Engineer: The target is a CENP-V/GFA domain-containing protein.

Target sequence: MSQASPVYQGSCLCQGIRYEIKGDIGDIIQCHCQRCRKANGTAFATNAPINSTDFKITQGEDLVKKFAVNGVYRWFCSECGSPLISSRDAQPELYRLRIGTLDTPLDQKPTMHIFAASKAEWESICDNLPQYDERP

Starting minibinder: GRGRNRSGLTDEQLEAKYRALIERMRAEPSPIRQADLMADFLEDLDKDDYENYLPRIKEAMAAQ

The two are predicted to dock like this:
Amino acid sequence: MSQASPVYQGSCLCQGIRYEIKGDIGDIIQCHCQRCRKANGTAFATNAPINSTDFKITQGEDLVKKFAVNGVYRWFCSECGSPLISSRDAQPELYRLRIGTLDTPLDQKPTMHIFAASKAEWESICDNLPQYDERP
Amino acid sequence: GRGRNRSGLTDEQLEAKYRALIERMRAEPSPIRQADLMADFLEDLDKDDYENYLPRIKEAMAAQ
């Protein structure tokens, strides 16, 4: 018996932006690249792919701002700064969700560390997940 | 050359990285992972290098 596609809801820190995902969230990765560290202000970004057609801003579209570098767009709330997703011209069918913005519980665990060669010197990875210098 | 670009590479090092990228992309059966490799390379470039390498990648991948 098949199940209906899941629906996830999420929001930014100030709650001004709300979004919905009607579909699957892919494998969760932890990315240690310097861009992810700077964009989020964190030791790594925790991201998962979603189909762009499954994603909808349900509130606060006017608060969404995008920072663009070379066809890569990072979407964030202009009021509170929360990063939400990244999108790419080279791969328009996929968004990379910042899963920390989900409000719906997620029953998935991270699967790997990518760009571990760029890990911050002040961080220690303490799990047993695969670590790749760049990508598997 | 322009010395080091935004990623800290010389022009020669960047060109070598580009050649390695093309070899890796041609060997990659997953379109999603292929696009990831391309995007990672492009995102680190300054504007002039991006404008130089984007069409070269497209041309090299179309030649298959």
């Amino acid at each position: 018996m098949s199940q209906a596609s899941p629906v996830y809801q999420g929001s930014c820190l100030c709650q001004g932006i709300r979004y919905e995902i009607k579909g699957d969230i892919g494998d969760i990765i932890q990315c240690h690249c310097q861009r992810c560290r700077k964009a989020n202000g964190t030791a790594f970004a925790t991201n998962a792919p979603i189909n762009s057609t499954d994603f909808k801003i349900t509130q606060g579209e006017d608060l969404v701002k995008k920072f663009a570098v070379n066809g890569v767009y990072r979407w964030f709330c202009s009021e509170c700064g929360s990063p939400l997703i990244s999108s790419r011209d080279a791969q328009p069918e996929l968004y990379r969700l910042r899963i920390g913005t989900l409000d719906t519980p997620l029953d998935q665990k991270p699967t790997m560390h990518i760009f571990a060669a760029s890990k911050a010197e002040w961080e220690s990875i303490c799990d047993n997940l695969p670590q790749y210098d760049e990508r598997p | 050359g322009r010395g080091r670009n935004r990623s800290g590479l010389t022009d020669e090092q960047l060109e070598a990285k580009y050649r390695a990228l093309i070899e890796r992309m041609r060997a990659e059966p997953s379109p999603i992972r292929q696009a990831d490799l391309m995007a990672d390379f492009l995102e680190d470039l300054d504007k002039d290098d991006y404008e130089n390498y984007l069409p070269r990648i497209k041309e090299a991948m179309a030649a298959q």

Analyst: Every structure described here, and every gain, loss or lack of change in binding, is computed rather than measured.

Engineer: Claim: the binder's A39->S mutant binds better than the starting design. Agree or disagree?

Analyst: Agree, it is predicted to bind better, and it becomes the parent sequence. In helix 2, serine rests against target R88 just as alanine does, so that contact alone doesn't explain the gain. Elsewhere, binder I32 picks up packing with target Q91, and binder E43 with target V69, suggesting a subtle adjustment of the fit.

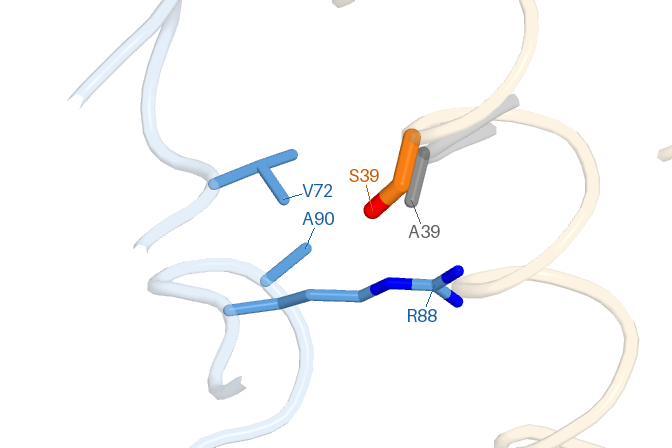
Binder A39->S near target V72, R88 and A90, with the old side chain gray, the new one orange and target residues blue. Dashes in these pictures mark polar contacts in a single prediction; only those that persist from model to model count as bonds in the text.

Engineer: How would binding shift if the binder took on E23->A and R33->W?

Analyst: It is predicted to strengthen, and both substitutions join the parent sequence. Position 23, in helix 1, has no steady target contact either way. Neither does R33 in helix 2, but tryptophan there lies against target I29, I114, R135 and P136. Binder L37 also gains packing with target R135, though some packing elsewhere is lost. The broad ring plausibly helps by covering nonpolar surface, but its effect isn't separated from that of E23->A.

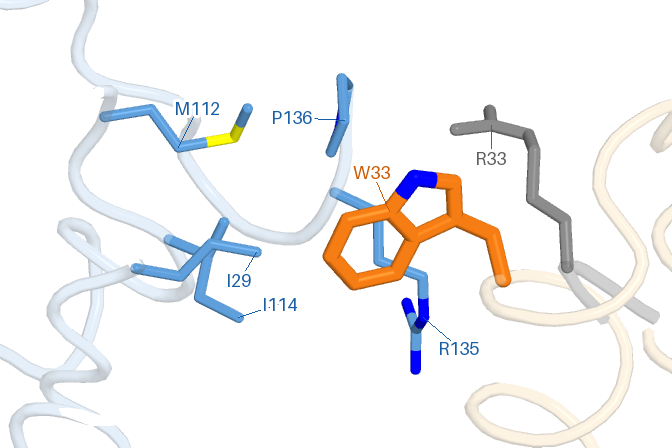
Binder R33->W with target I29, M112, I114, R135 and P136.

Engineer: How would you describe the impact of R24->S with L37->F?

Analyst: Strongly negative, by prediction. In the parent sequence, R24 in helix 1 forms a salt bridge with target E134, and L37 in helix 2 leans on target R135. The mutant can't be placed reliably on the target. Serine would give up the charge pair and phenylalanine might crowd the site, so either could be responsible.

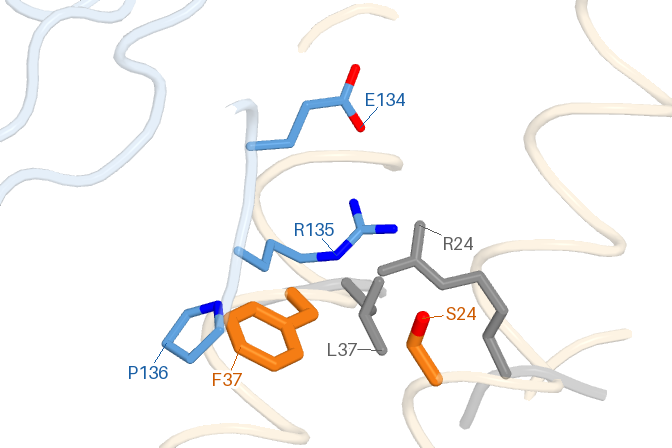
Binder L37->F and R24->S with target E134, R135 and P136.

Engineer: Is L37->Q something I'd regret ordering, binding-wise?

Analyst: Probably; predicted binding gets far worse. Glutamine loses leucine's contact with target R135. Binder R24 also loses its salt bridge to target E134, and binder P31 its backbone hydrogen bond to target Q91. Since this is a lone substitution, I infer that leucine's nonpolar contact with the arginine helps seat this end of the target.

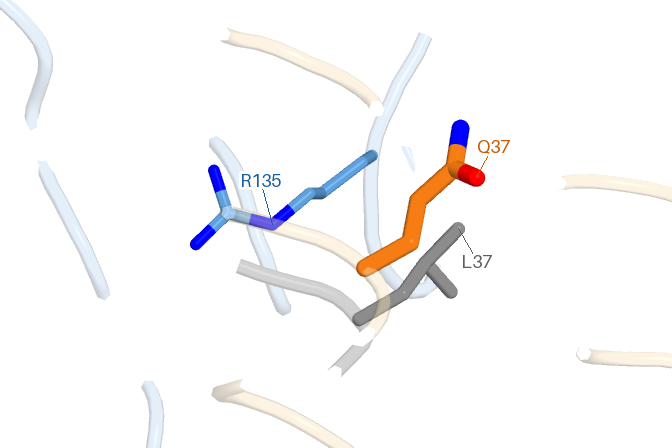
Binder L37->Q beside target R135.

Engineer: Claim: the mutant with D40->P and L42->M beats the parent sequence. Agree or disagree?

Analyst: Disagree; it is modelled to bind far worse. Both sit in helix 2. Binder D40 forms salt bridges with target R35 and R135, which proline trades for contact with target F115. Methionine keeps leucine's backbone hydrogen bond to target N70. Lost charge and proline's tendency to disrupt helices are plausible causes, though methionine may contribute.

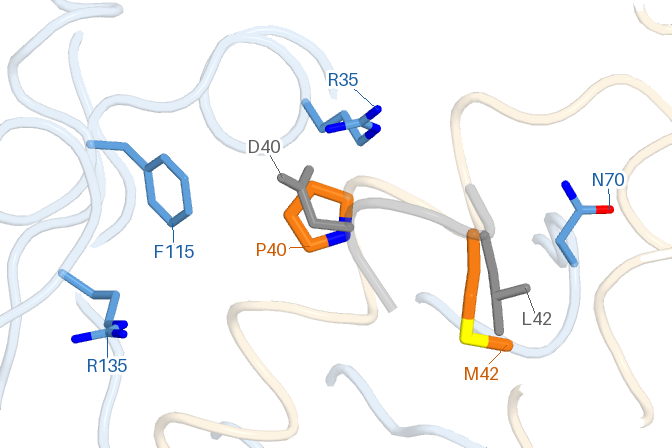
Binder D40->P and L42->M with target R35, N70, F115 and R135.

Engineer: How would binding shift with R24->L and Y50->R?

Analyst: It is expected to weaken sharply, with no dependable bound arrangement. Leucine cannot reproduce the salt bridge from binder R24 to target E134. In helix 3, arginine replaces an aromatic side chain lying against target N70 with a flexible, charged one. Either loss could matter.

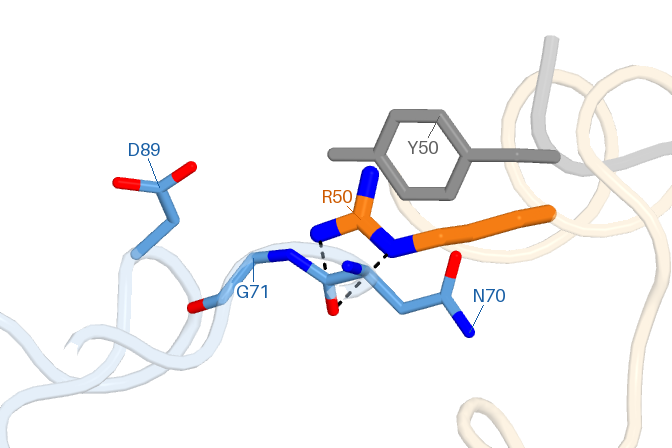
Binder Y50->R with target N70, G71 and D89.

Engineer: How would you describe the impact of A35->G and E43->D?

Analyst: Very negative, in the prediction. In helix 2, binder A35 nestles against target A90 and Q91, whereas glycine only grazes target R88 and Q91. Binder E43 pairs with target R35 and R74 and contacts V69 and V72. Of those partners, aspartate keeps only R35, adding a backbone hydrogen bond to target N70. The shorter acid may lack reach, and glycine may also loosen the helix.

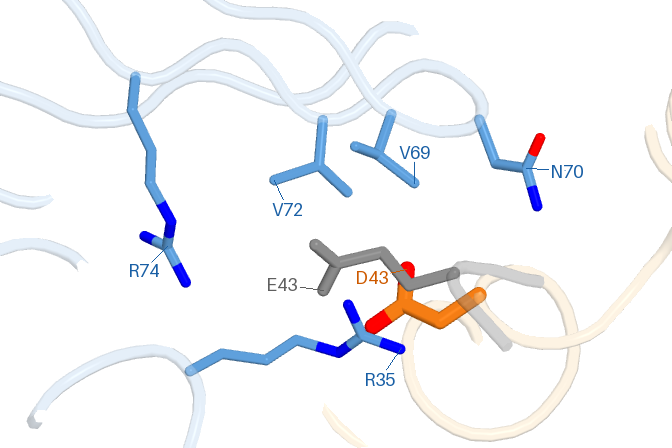
Binder E43->D with target R35, V69, N70, V72 and R74.

Engineer: Would I regret ordering R24->Q with A35->M?

Analyst: Probably; computed binding is far worse. Methionine contacts target A90 and Q91 as alanine does, but glutamine gives up the salt bridge to target E134. Binder P31 also loses its backbone hydrogen bond to target Q91. The missing charge may matter, as may the added bulk.

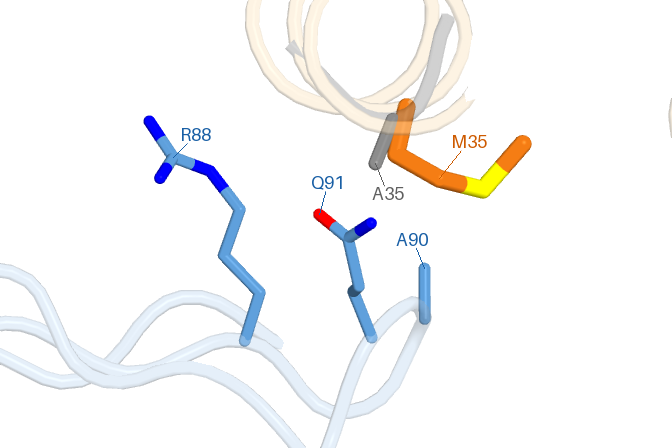
Binder A35->M with target R88, A90 and Q91.

Engineer: Claim: L37->E with L45->T makes a better binder. Agree or disagree?

Analyst: Disagree; predicted binding is far worse, and the mutant's placement is uncertain. Glutamate might seem a good partner for target R135, but like glutamine it removes leucine's nonpolar surface. Binder L45, in the loop after helix 2, has a backbone hydrogen bond to target N70, which threonine could disturb by reshaping the loop.

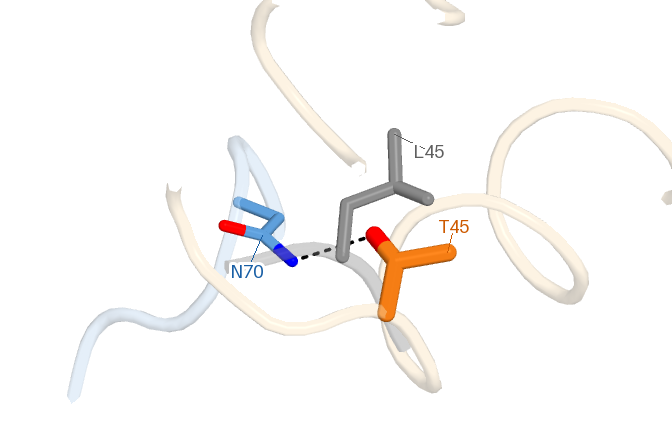
Binder L45->T beside target N70.

Engineer: How would binding shift if the binder took on L42->Y and D44->Y?

Analyst: It is predicted to weaken greatly, and no convincing complex emerges. In the parent sequence, these residues near the end of helix 2 supply a backbone hydrogen bond to target N70 and a salt bridge to target R35, respectively. The tyrosines remove that acid and add bulk that may be hard to accommodate.

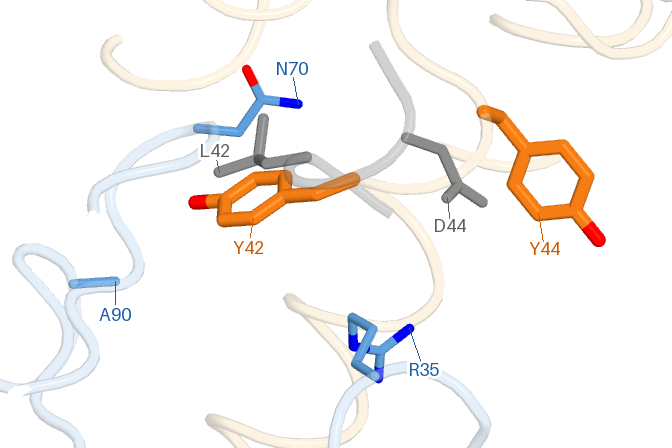
Binder L42->Y and D44->Y with target R35, N70 and A90.

Engineer: What is the impact of I32->V with S39->A?

Analyst: Negative, according to the prediction. In helix 2, valine still meets target L94 and alanine still meets target R88, so the direct contacts explain little. Elsewhere, binder R24 trades its salt bridge for hydrogen bonds to the backbone of target R135 and P136. Undoing the favorable serine probably contributes, though the smaller valine may too.

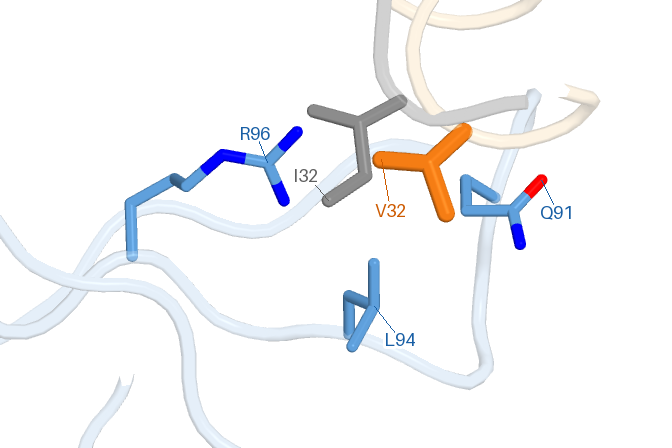
Binder I32->V with target Q91, L94 and R96.

Engineer: Is D36->W with L42->K an order I'd regret?

Analyst: Probably; modelled binding falls steeply, leaving no trustworthy pose. Binder D36, in helix 2, forms salt bridges with target R88, R96 and R135. Tryptophan puts a large neutral ring in place of that acid, while lysine adds positive charge at the position bonded to target N70. Both seem poorly suited to an arginine-rich surface.

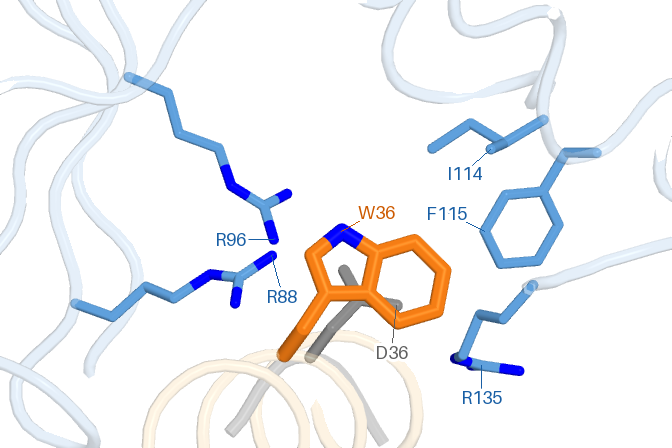
Binder D36->W, laid onto the parent sequence's pose, with target R88, R96, I114, F115 and R135.

Engineer: Claim: the mutant with I32->V and Y50->R binds better than the parent sequence. Agree or disagree?

Analyst: Disagree; it is expected to bind far worse. Binder I32 normally touches target L94, and binder Y50 target N70, but the mutant's contacts can't be assigned. Both mutants carrying Y50->R lack a reliable placement, which suggests tyrosine matters, although neither changes it alone.

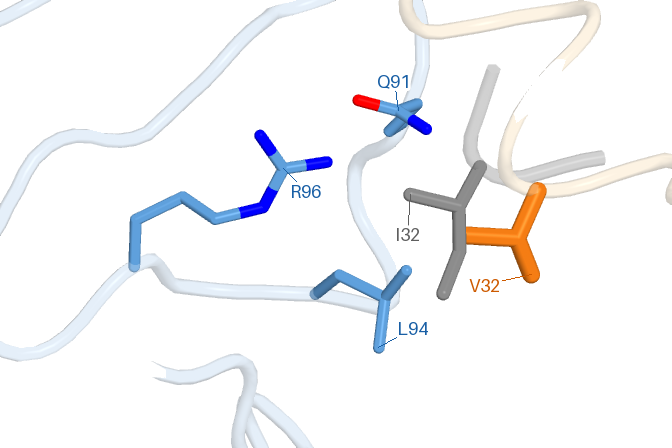
Binder I32->V near target Q91, L94 and R96.

Engineer: How would binding shift with I32->K and E43->Q?

Analyst: It would weaken a great deal, by prediction, with no clear docking position. Lysine puts a charge where isoleucine meets the target's nonpolar L94. Glutamine keeps glutamate's length but cannot form its salt bridges with target R35 and R74. Each also makes the binder more positive, which these arginines probably disfavor.

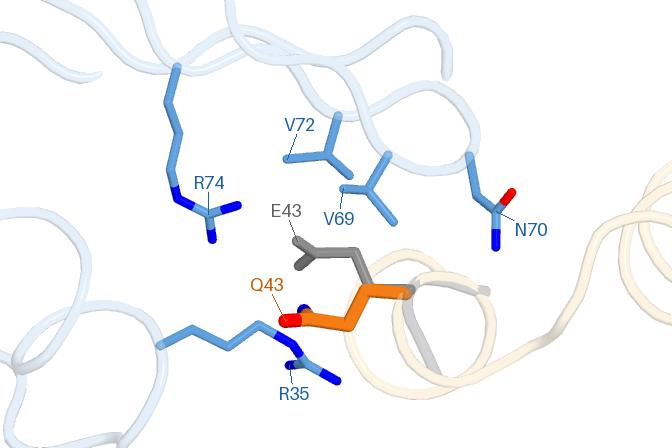
Binder E43->Q, laid onto the parent sequence's pose, with target R35, V69, N70, V72 and R74.

Engineer: How would you describe the impact of I32->M and Q34->R?

Analyst: Positive, in the prediction, and both enter the parent sequence. Methionine keeps the contact with target L94, reaches target P49 and gains a backbone hydrogen bond to target R96. Position 34, also in helix 2, has no lasting target contact before or after. The gain comes despite binder P31 losing its bond to target Q91, and binder D36 its salt bridge to target R88. A longer, flexible nonpolar side chain plausibly fits this patch better, but I can't exclude a role for Q34->R.

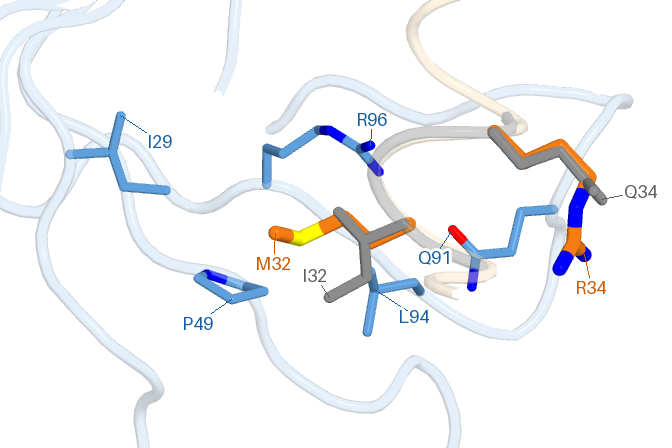
Binder I32->M and Q34->R with target I29, P49, Q91, L94 and R96.

Engineer: Would I regret ordering M32->R with E43->A?

Analyst: Probably; predicted binding is far worse, and the complex is too uncertain to interpret. Arginine brings charge to the nonpolar patch at target P49 and L94, close to target R96. Alanine removes the acid that pairs with target R35 and R74. Either mismatch could account for the loss.

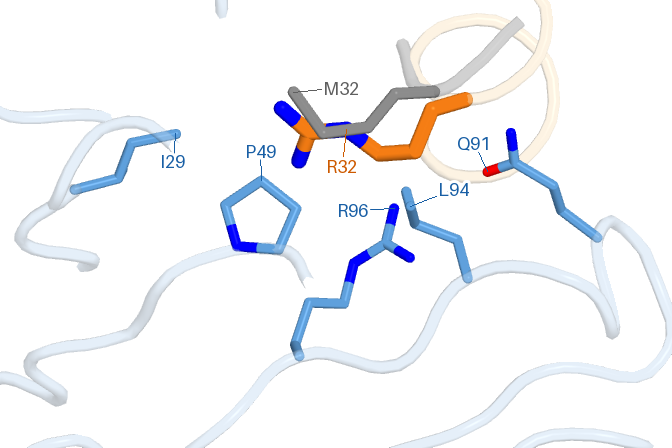
Binder M32->R, laid onto the parent sequence's pose, with target I29, P49, Q91, L94 and R96.

Engineer: Claim: P31->S with D44->Q improves on the parent sequence. Agree or disagree?

Analyst: Disagree; predicted binding is about equal, so the parent sequence stays. Early in helix 2, serine hydrogen bonds to target Q91, which proline only brushes. At the other end, glutamine reduces aspartate's salt bridge with target R35 to a glancing contact. The effects may cancel, or both may be small.

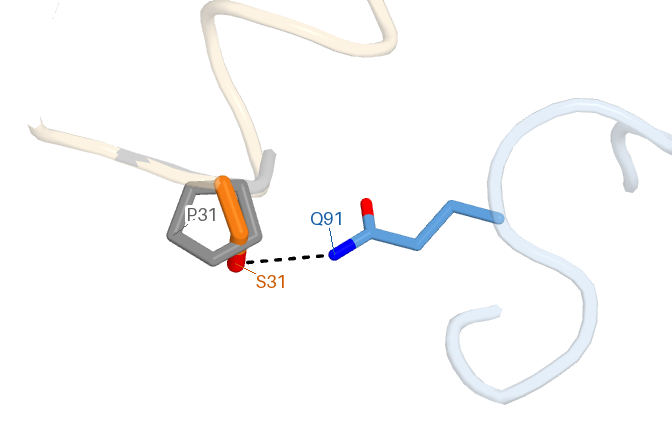
Binder P31->S beside target Q91.

Engineer: How would binding shift if the binder took on R24->M and L45->F?

Analyst: It is expected to weaken. Phenylalanine preserves the loop's backbone hydrogen bond to target N70, but methionine loses the salt bridge to target E134. Binder D36 gains salt bridges with target R88 and R96, apparently without compensating. This fits a useful role for binder R24, despite its closeness to the target's positive R135, though phenylalanine could share the blame.

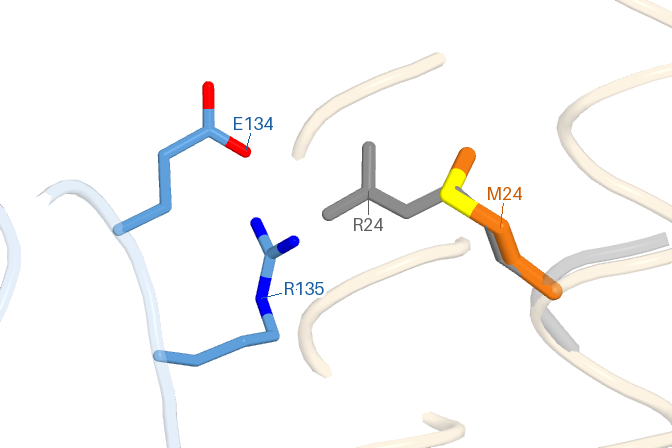
Binder R24->M with target E134 and R135.

Engineer: Which design comes out best overall?

Analyst: The one carrying E23->A, I32->M, R33->W, Q34->R and A39->S. It is predicted to bind far better than the starting design, with a confidently modelled interface.

Final sequence: GRGRNRSGLTDEQLEAKYRALIARMRAEPSPMWRADLMSDFLEDLDKDDYENYLPRIKEAMAAQ

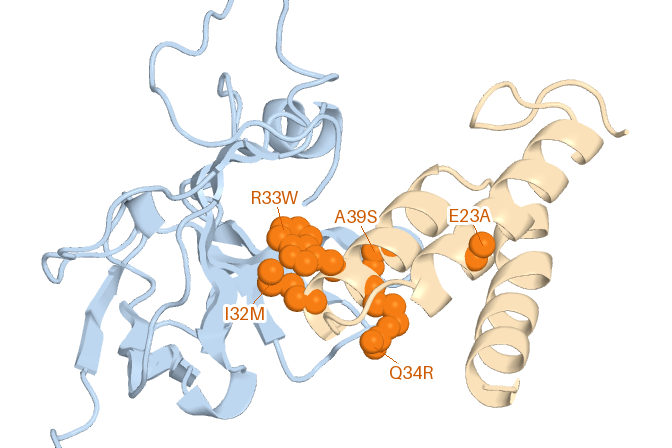
The final complex, with the target pale blue, the binder pale orange and side chains that differ from the start as orange spheres.

Engineer: What does this target want from a binder?

Analyst: The predictions favor a helix that offers acids to the target's arginines and nonpolar side chains to the patches beside them. Binder D36, D40 and E43 pair with target R135, R35 and R74 between them, while D44 looks more replaceable. Methionine at binder position 32 covers target P49 and L94, and tryptophan at 33 spans target I29, I114, R135 and P136.

Single substitutions give the cleanest evidence, favoring leucine over glutamine at binder position 37 and serine over alanine at 39. Paired substitutions suggest keeping the binder's small A35, its R24 opposite target E134, and its Y50 against target N70, which also forms backbone hydrogen bonds with binder positions 42 and 45.

With the same caution about pairs, the predictions disfavor positive charge at binder positions 32 and 50, removing or shortening the central acids, and putting proline or glycine in the middle of helix 2.